# Reading an Interface One Change at a Time

The target is a carboxypeptidase regulatory-like domain-containing protein from an Acidobacteriota bacterium, and the stretch used here may be only one domain of it.

Target sequence: MKSAKRFSTLLVSWLIACQSPTAPINTSQVYGRLAGLVTIGPNCPVQQPGQPCPTPPSAYTLRKILVYDEQRTRLLHTVDIDTQGLYAIDLVPARYLVDLKGAGLDRSSDVPKIVEIHANSVTTVNIVIDTGLR

The site is a patch of β-strand with loops at its edges. Its middle is mostly nonpolar, with A35, L37, L86, A88 and V122 of the target. Around that middle lie charged and polar residues: R33, D82, T83, Q84, D90, T124 and N126.

The binder is a nanobody, a single antibody domain that reads its target mainly through three loops, CDR1, CDR2 and CDR3. Residues in both chains are numbered sequentially along the sequences shown.

Starting binder: DVQLQESGGGSVQAGGSLTLSCTASGLNPFTTLMGWYRQAPGKERELIATIVGDSGPNYKDSVQGRFIITRDNTGDNTKSTVTLQMNRLKPEDTAVYYCNTLDVLHDKETWGQGTRVTVSS

The two are predicted to dock like this:
């Protein structure tokens, strides 16, 4: 029944086509910011008084912050961590999943985390990394 | 508490330049983000420029290539100064400009009082 196919497909096509002119491609270019501090430890198996074991700058370069879409179907960004443990990235307002690309036996209860990024504001996600050193 | 001192605003003809300065004290400059927002009359406050640690500056598209943000931390690590050099100013850059700090460790924002910039045609 070729005539019935034409009527059915036309009805469905109208619903899909109604969305194209309502979303300007270059609206506002408005961003919010995801930022946070990463802390890493322990950095030594045994820490003794008077012998500090600070986090070396290279420890931050081994780890990355991962930003996925909310459903974790696509990795959108890999964000570097600076020598002080800070990270930041500007994102279009939406919901995201923030995760960690760790090293070794790393664990963190702060990720994965769903966050909502709002226009013209900063959302903070601080991440404590347990290295597993005992 | 964080204390902010803003300076550098005023009036200028279109095509001119201005430099804004903001000095923050009572903070750890290595865990504190700094940036500039602006609010034109009748509009929402918008984020225009930020600077994060070693990763360099970020700009809103409308100011990219015209505005330059820089940050200088003092030798005692208790003060940080951020500067916004605004070049090739346009009448649409007329706004109150706000310095902002965010202590990411404590999730605490501090806002400056605002600095008026007027660009006449």
């Amino acid at each position: 029944m070729k005539s019935a196919k034409r009527f059915s497909t036309l009805l469905v096509s109208w619903l899909i086509a109604c969305q194209s002119p309502t979303a300007p491609i270059n609206t506002s270019q408005v961003y919010g910011r995801l930022a946070g501090l990463v802390t890493i430890g322990p950095n030594c198996p045994v820490q003794q008084p008077g012998q500090p074991c600070p986090t070396p700058p290279s420890a931050y370069t081994l780890r990355k912050i991962l930003v996925y879409d909310e459903q974790r179907t696509r990795l959108l960004h890999t964000v570097d961590i600076d020598t002080q443990g800070l990270y930041a990235i500007d994102l279009v307002p939406a919901r995201y999943l923030v995760d960690l690309k760790g090293a070794g036996l790393d664990r963190s209860s702060d990720v994965p985390k769903i966050v909502e990024i709002h226009a013209n504001s900063v959302t903070t996600v601080n991440i404590v990394i347990d290295t597993g050193l005992r | 508490d964080v204390q902010l001192q803003e300076s550098g605003g005023g009036s200028v003809q279109a095509g001119g330049s201005l430099t804004l300065s903001c000095t923050a004290s009572g903070l750890n400059p290595f865990t504190t983000l700094m940036g500039w927002y602006r609010q034109a009359p009748g509009k929402e406050r918008e984020l225009i420029a930020t600077i994060v640690g070693d990763s360099g500056p970020n700009y809103k598209d409308s100011v990219q290539g015209r505005f330059i943000i820089t940050r200088d931390n003092t030798g005692d690590n208790t003060k940080s100064t951020v500067t916004l050099q605004m070049n090739r100013l346009k009448p649409e850059d007329t706004a109150v400009y706000y310095c902002n700090t965010l202590d990411v460790l404590h999730d605490k924002e501090t806002w400056g009082q605002g600095t008026r910039v007027t660009v006449s045609s």

Everything below, structures and outcomes alike, comes from computation; the effects are plausible, but no experiment has checked them. Each mutant is compared with the parent, meaning the best design so far. A mutant predicted to be better becomes the next parent; otherwise the parent stays.

## CDR2 beside D90

Problem: Does N58S, a change in CDR2, improve binding to the target?

Solution: Yes, binding is predicted to improve, and the mutant becomes the parent. In the old model N58 only grazes the target's D90, while S58 hydrogen-bonds to it. The small polar side chain probably suits this acidic neighbor. The gain outweighs two modelled losses in CDR3: V104's packing on L86 and D107's hydrogen bond to T124.

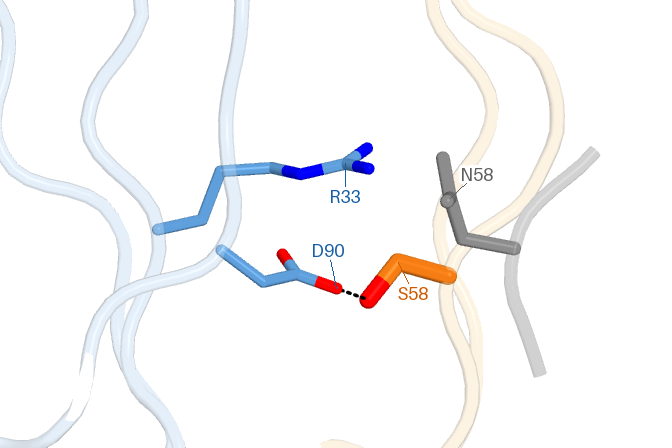
The N58S change, with the old side chain in gray, the new one in orange, and target residues R33 and D90 in blue. Only one of the repeated predictions is pictured each time, with dashes for its possible hydrogen bonds; the text goes by what most predictions agree on, which may be fewer bonds.

## CDR3 and CDR1 over the nonpolar middle

Problem: Does the pair L102G and D107R, both in CDR3, compromise recognition of the target?

Solution: Yes, recognition is predicted to be severely compromised, so the parent stays. In the parent, L102 packs on V122 and D107 lightly touches T124. The model cannot place the mutant reliably, so its new contacts can't be read. Glycine has no side chain to cover V122, which may be part of the trouble, but the pair doesn't show which change does the harm.

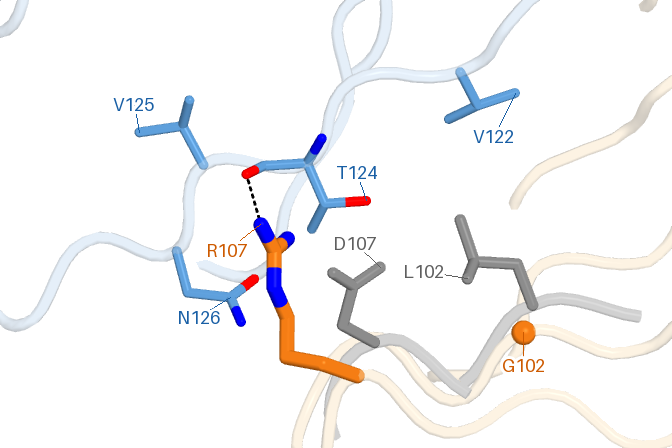
The L102G and D107R changes, with target residues V122, T124, V125 and N126.

Problem: Can the F30G, L102Y variant, changed in CDR1 and CDR3, out-bind the parent?

Solution: No, it is predicted to fall short, and the parent is kept. F30 packs on Q84 and L102 on V122 in the parent; the mutant has no dependable placement to compare. One change strips away an aromatic ring and the other adds a ring with a polar hydroxyl. Either could be at fault.

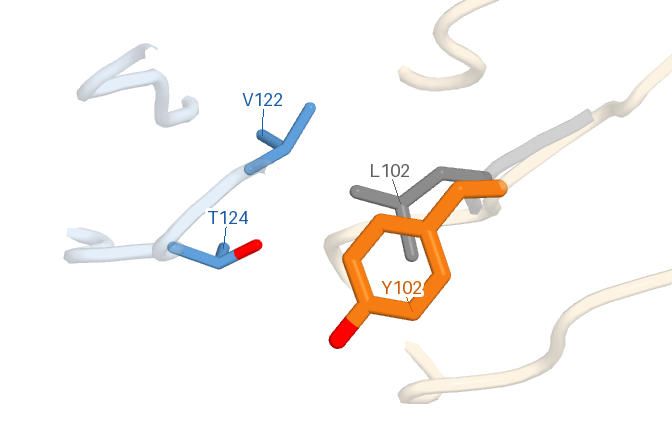
Y102 from the F30G, L102Y mutant, laid onto the parent's pose near target residues V122 and T124.

Problem: Does combining I51P in CDR2 with L105F in CDR3 improve binding to the target?

Solution: No, the pair is predicted to make binding worse, and the parent carries on. I51 has only a slight contact with the target's R33, whereas L105 packs on L37. Once again the mutant's pose is too uncertain to interpret. Proline is rigid and may disturb the CDR2 backbone, though the larger ring at 105 could matter as well.

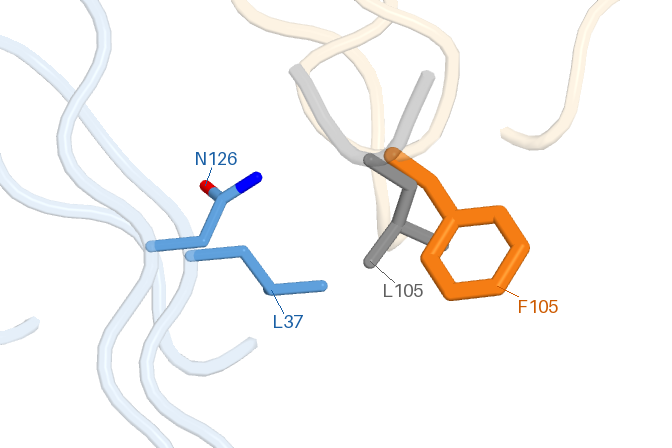
The L105F change, with target residues L37 and N126.

Problem: Does L33K, in CDR1, compromise recognition of the target?

Solution: Yes, the predicted loss is large, and the parent is unchanged. The binder's L33 sits lightly against A35 and V122, and with lysine there the model no longer settles on a trustworthy pose. This is a single change, so the loss belongs to it. A positive charge is likely a poor match for nonpolar neighbors.

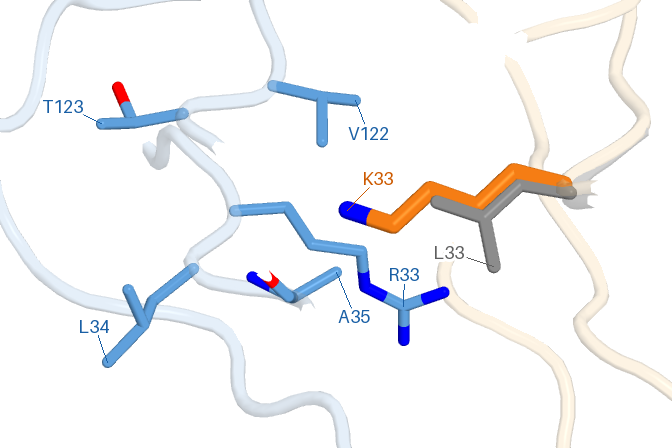
The L33K change laid onto the parent's pose, with target residues R33, L34, A35, V122 and T123.

## CDR2 near R33

Problem: Can the I51T variant out-bind the parent?

Solution: No, the two are predicted to tie, and the parent stays in place. Both I51 and T51 make only slight contact with the target's R33, so there is little to gain or lose. The binder's D54 also moves out of its close approach to D82, a like charge, but this brings no predicted benefit.

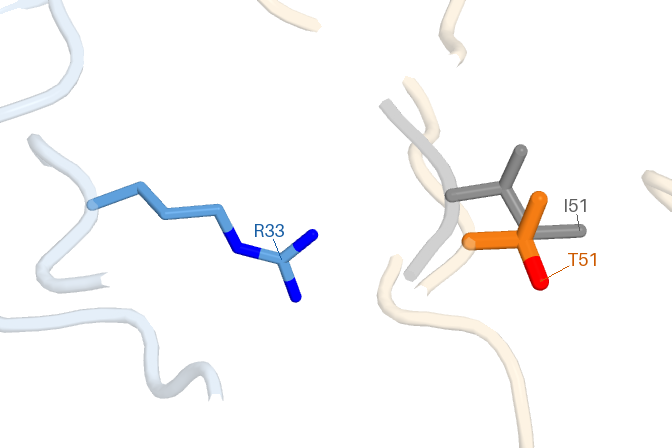
The I51T change, with target residue R33.

## The rim: Q84, T83 and T124

Problem: Does the pair F30G in CDR1 and D107K in CDR3 improve binding to the target?

Solution: Yes, the pair is predicted to bind better, and it becomes the parent. F30's packing on Q84 shrinks to light touches by G30 on L37, Q84 and L86. At the other site, D107's faint contact with T124 becomes packing by K107. The longer lysine probably reaches T124 more fully, but the two changes arrive together and can't be credited separately.

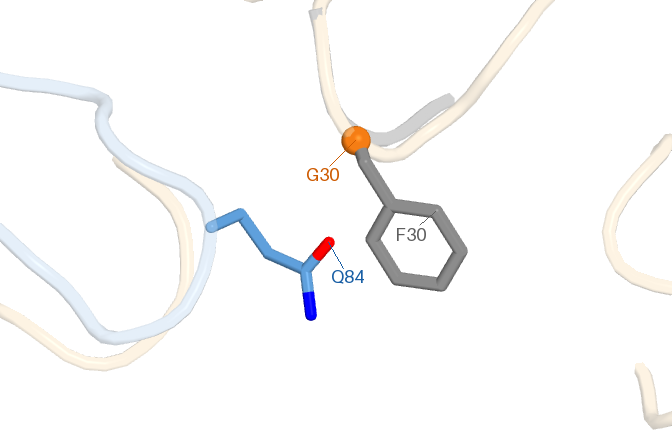
The F30G change, with target residue Q84.

Problem: Does D54Y, in CDR2, compromise recognition of the target?

Solution: No, recognition is predicted to be about the same, and the parent remains. D54 hydrogen-bonds to T83, both to its backbone and to its side chain, yet lies close to the like-charged D82. Y54 gives all of that up and packs on Q84 instead. Losing the hydrogen bonds may be offset by removing the repulsion and adding the new packing.

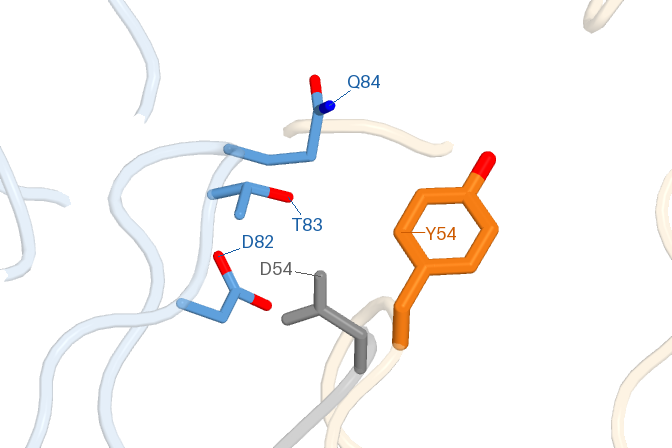
The D54Y change, with target residues D82, T83 and Q84.

Problem: Can the L105R variant, changed in CDR3, out-bind the parent?

Solution: Yes, it is predicted to, and it becomes the parent. L105 packs on L37; R105 keeps that packing, and its backbone gains a hydrogen bond to N126. Arginine is long and partly nonpolar, so it can plausibly cover L37 without burying its charge.

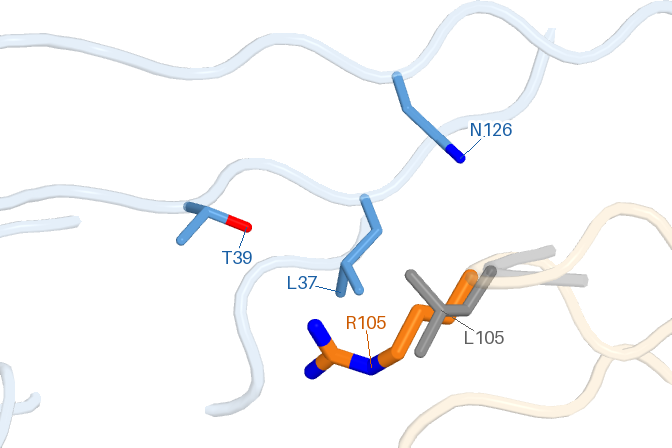
The L105R change, with target residues L37, T39 and N126.

## Returning to CDR1 and the CDR2 turn

Problem: Does the pair L33K in CDR1 and K107I in CDR3 improve binding to the target?

Solution: No, it is predicted to make binding much worse, and the parent holds. The binder's L33 lightly touches R33 and V122 of the target, and K107 packs on T124. The mutant yields no pose firm enough to examine. Lysine at 33 would bring a positive charge near the target's own R33, a likely source of repulsion, while the part played by K107I stays unknown.

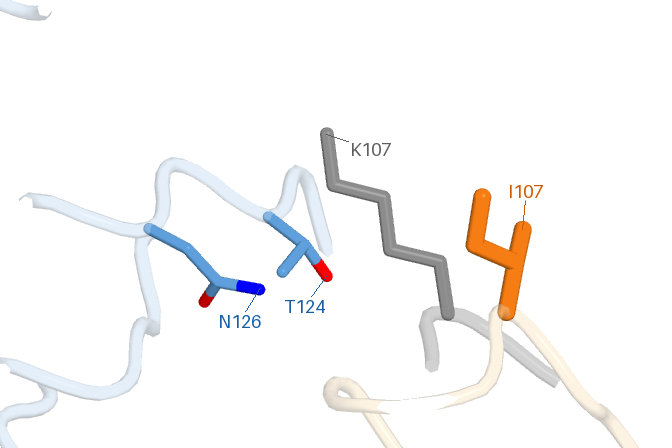
The K107I change laid onto the parent's pose, with target residues T124 and N126.

Problem: Does the pair G53D and S55T, both in CDR2, compromise recognition of the target?

Solution: Yes, recognition is predicted to suffer, so the parent is retained. G53 grazes D82 and L86, and D53 holds no lasting contact. S55's light touch on A88 shifts to an equally light one by T55 on D82. A second acid near D82 probably adds repulsion, although S55T may contribute.

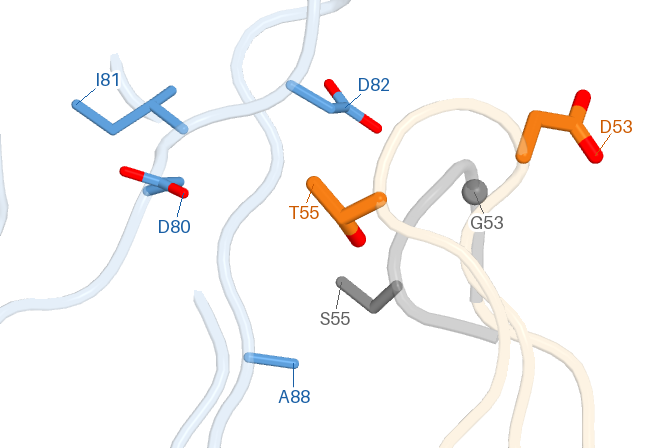
The S55T and G53D changes, with target residues D80, I81, D82 and A88.

Problem: Can the G30Q variant, changed in CDR1, out-bind the parent?

Solution: No, it is predicted to fall short, and G30 is kept. G30 only brushes Q84 and L86, whereas Q30 packs on Q84. More contact does not bring stronger predicted binding here, and the contacts don't say why.

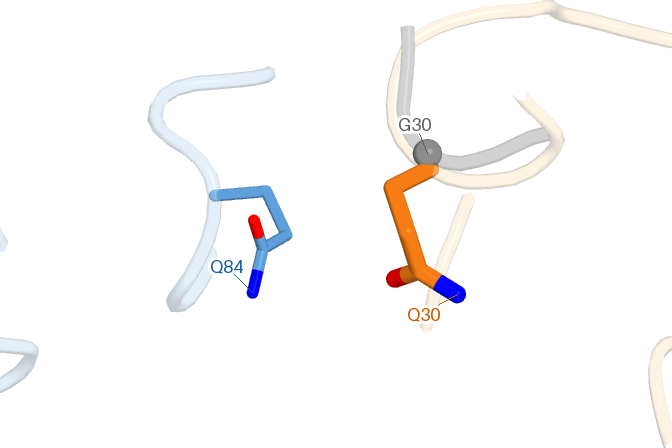
The G30Q change, with target residue Q84.

## CDR3 and CDR1 around V122

Problem: Does L102Y, in CDR3, improve binding to the target?

Solution: No, the change on its own is predicted to make binding worse, and the parent stands. Y102 still packs on V122, as L102 does, and even adds a hydrogen bond to T124. The backbone of V104 loses its hydrogen bond to N126. Tyrosine's polar hydroxyl may cost more beside this nonpolar residue than its new bond returns, but the contacts don't settle it.

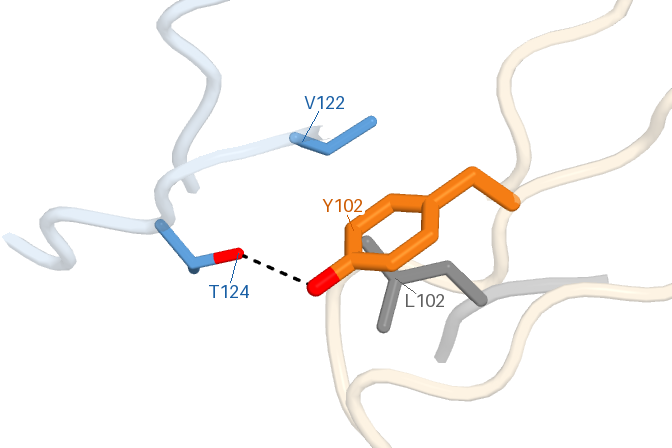
The L102Y change, with target residues V122 and T124.

Problem: Does L33V, in CDR1, compromise recognition of the target?

Solution: No, recognition is predicted to improve, and the mutant becomes the parent. L33 made only light contact with the target's R33 and V122; V33 packs on R33, L86 and A88. Nearby, T50 gains a hydrogen bond to D90, K60 gains one to the backbone of Q29, and V104 packs on A35, while R105 loses its packing on L37. A smaller nonpolar side chain probably fits this spot more closely.

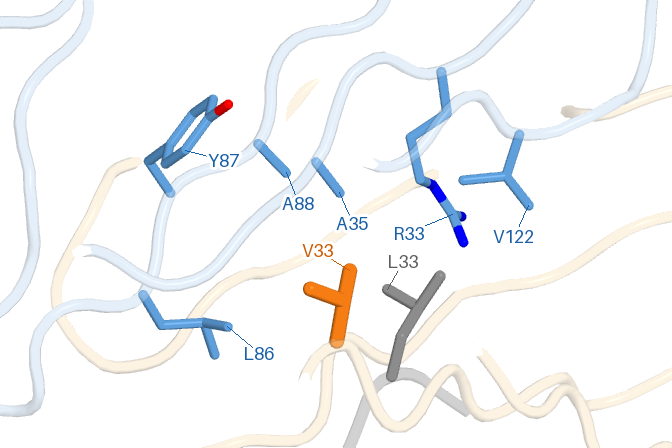
The L33V change, with target residues R33, A35, L86, Y87, A88 and V122.

Problem: Can the L102V, V104Y variant, with two changes in CDR3, out-bind the parent?

Solution: No, it is predicted to fall far short, and the parent remains. L102 packs on V122. V104 packs on A35, G36, L37, L86 and T124, and its backbone hydrogen-bonds to N126. None of this can be traced in the mutant, whose placement is unreliable. Tyrosine is probably too bulky for V104's crowded position, though L102V may share the blame.

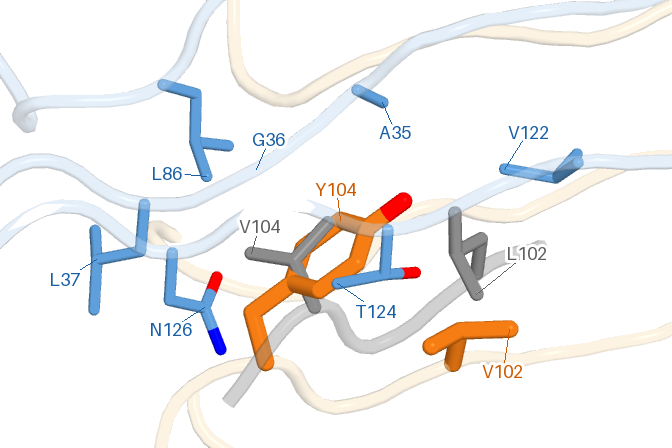
The V104Y and L102V changes, with target residues A35, G36, L37, L86, V122, T124 and N126.

Problem: Does the pair G53S in CDR2 and L102F in CDR3 improve binding to the target?

Solution: Yes, it is predicted to, and the pair becomes the parent. The backbone of S53 hydrogen-bonds to D82, which G53 only grazed, and F102 keeps L102's packing on V122. V52 now packs on D82, while D54 packs on T83 and hydrogen-bonds to its backbone. In exchange, V104 loses its contacts with T124 and N126, and E109 its packing on V122. A large, wholly nonpolar ring plausibly suits V122, but neither change is tested alone.

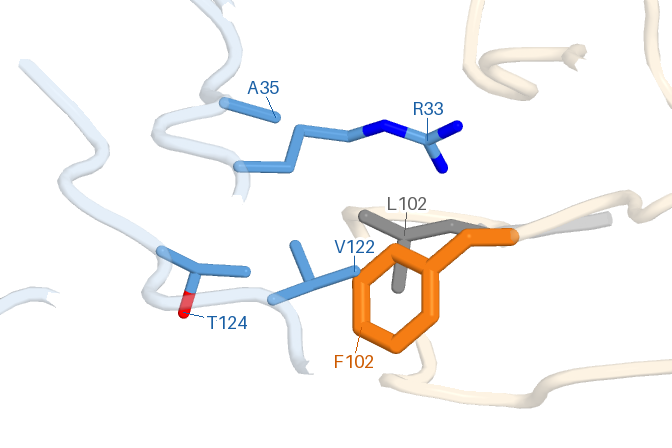
The L102F change, with target residues R33, A35, V122 and T124.

## The far side of CDR2

Problem: Does Y59N, in CDR2, compromise recognition of the target?

Solution: No, recognition is predicted to be unaffected, and the parent is kept. Y59 lightly touches Y31 and D90, and N59 has no lasting contact. S58 loses its packing on I89 and its hydrogen bond to the backbone of D90, and D54 loses its bond to the backbone of T83. V104's backbone regains its bond to N126. So little rests on Y59 that a near tie is unsurprising.

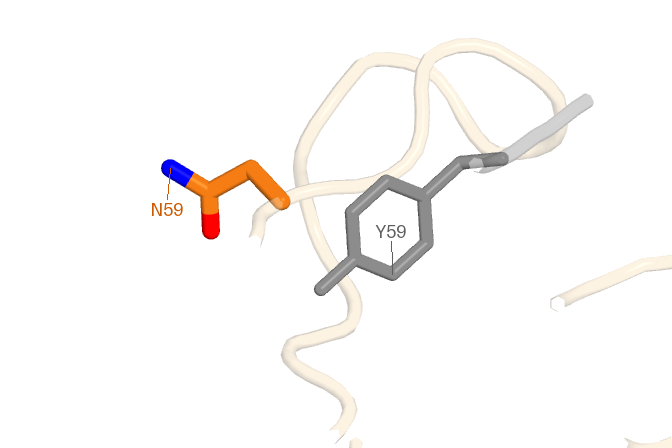
The Y59N change, with the old binder laid onto the new pose and no target residue close enough to be drawn.

## The best design and what the target wants

The best design overall is the parent that carries G53S and L102F along with every earlier change that was kept. It is predicted to bind far better than the starting binder.

Final binder: DVQLQESGGGSVQAGGSLTLSCTASGLNPGTTVMGWYRQAPGKERELIATIVSDSGPSYKDSVQGRFIITRDNTGDNTKSTVTLQMNRLKPEDTAVYYCNTFDVRHKKETWGQGTRVTVSS

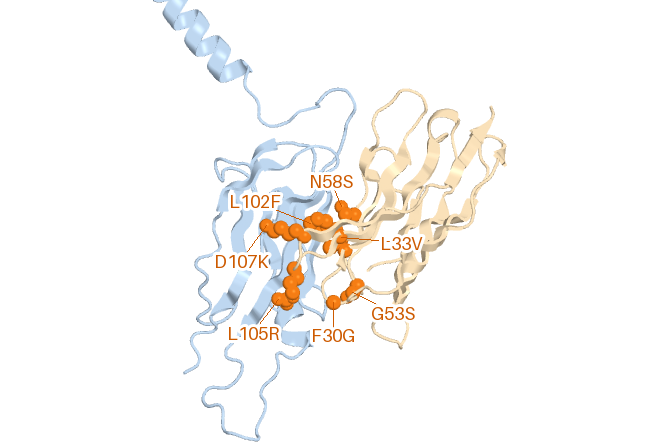
The whole final complex, with the target in pale blue, the binder in pale orange, and side chains that differ from the start as orange spheres.

The predictions favor a nonpolar core with polar contacts around it. At binder position 33, a compact nonpolar side chain is preferred: valine beats leucine, and lysine fails badly. At 104, valine fills the middle of the patch, and the one attempt at tyrosine, made alongside another change, fares very poorly. At 102, V122 calls for a nonpolar side chain. Phenylalanine appears in the best design, though its own share is unproven, and tyrosine is worse than leucine.

Around this core, the predictions favor serine at 58, near D90, and arginine at 105, by L37. T50 supports the site through hydrogen bonds to the target's R33 and D90. Lysine at 107 and serine at 53 belong to successful pairs, so their separate value is uncertain. Glycine at 30 also arrived in a pair, but glutamine in its place is worse.

Positions 51, 54 and 59 each tolerate the single change tried there, so they are weaker places to look for gains. What to avoid is a positive charge at 33 and, more tentatively, an extra acid at 53 beside D82, or proline at 51. The broader lesson is that counting contacts is not enough: G30Q and L102Y both gain one and are still predicted to bind less well.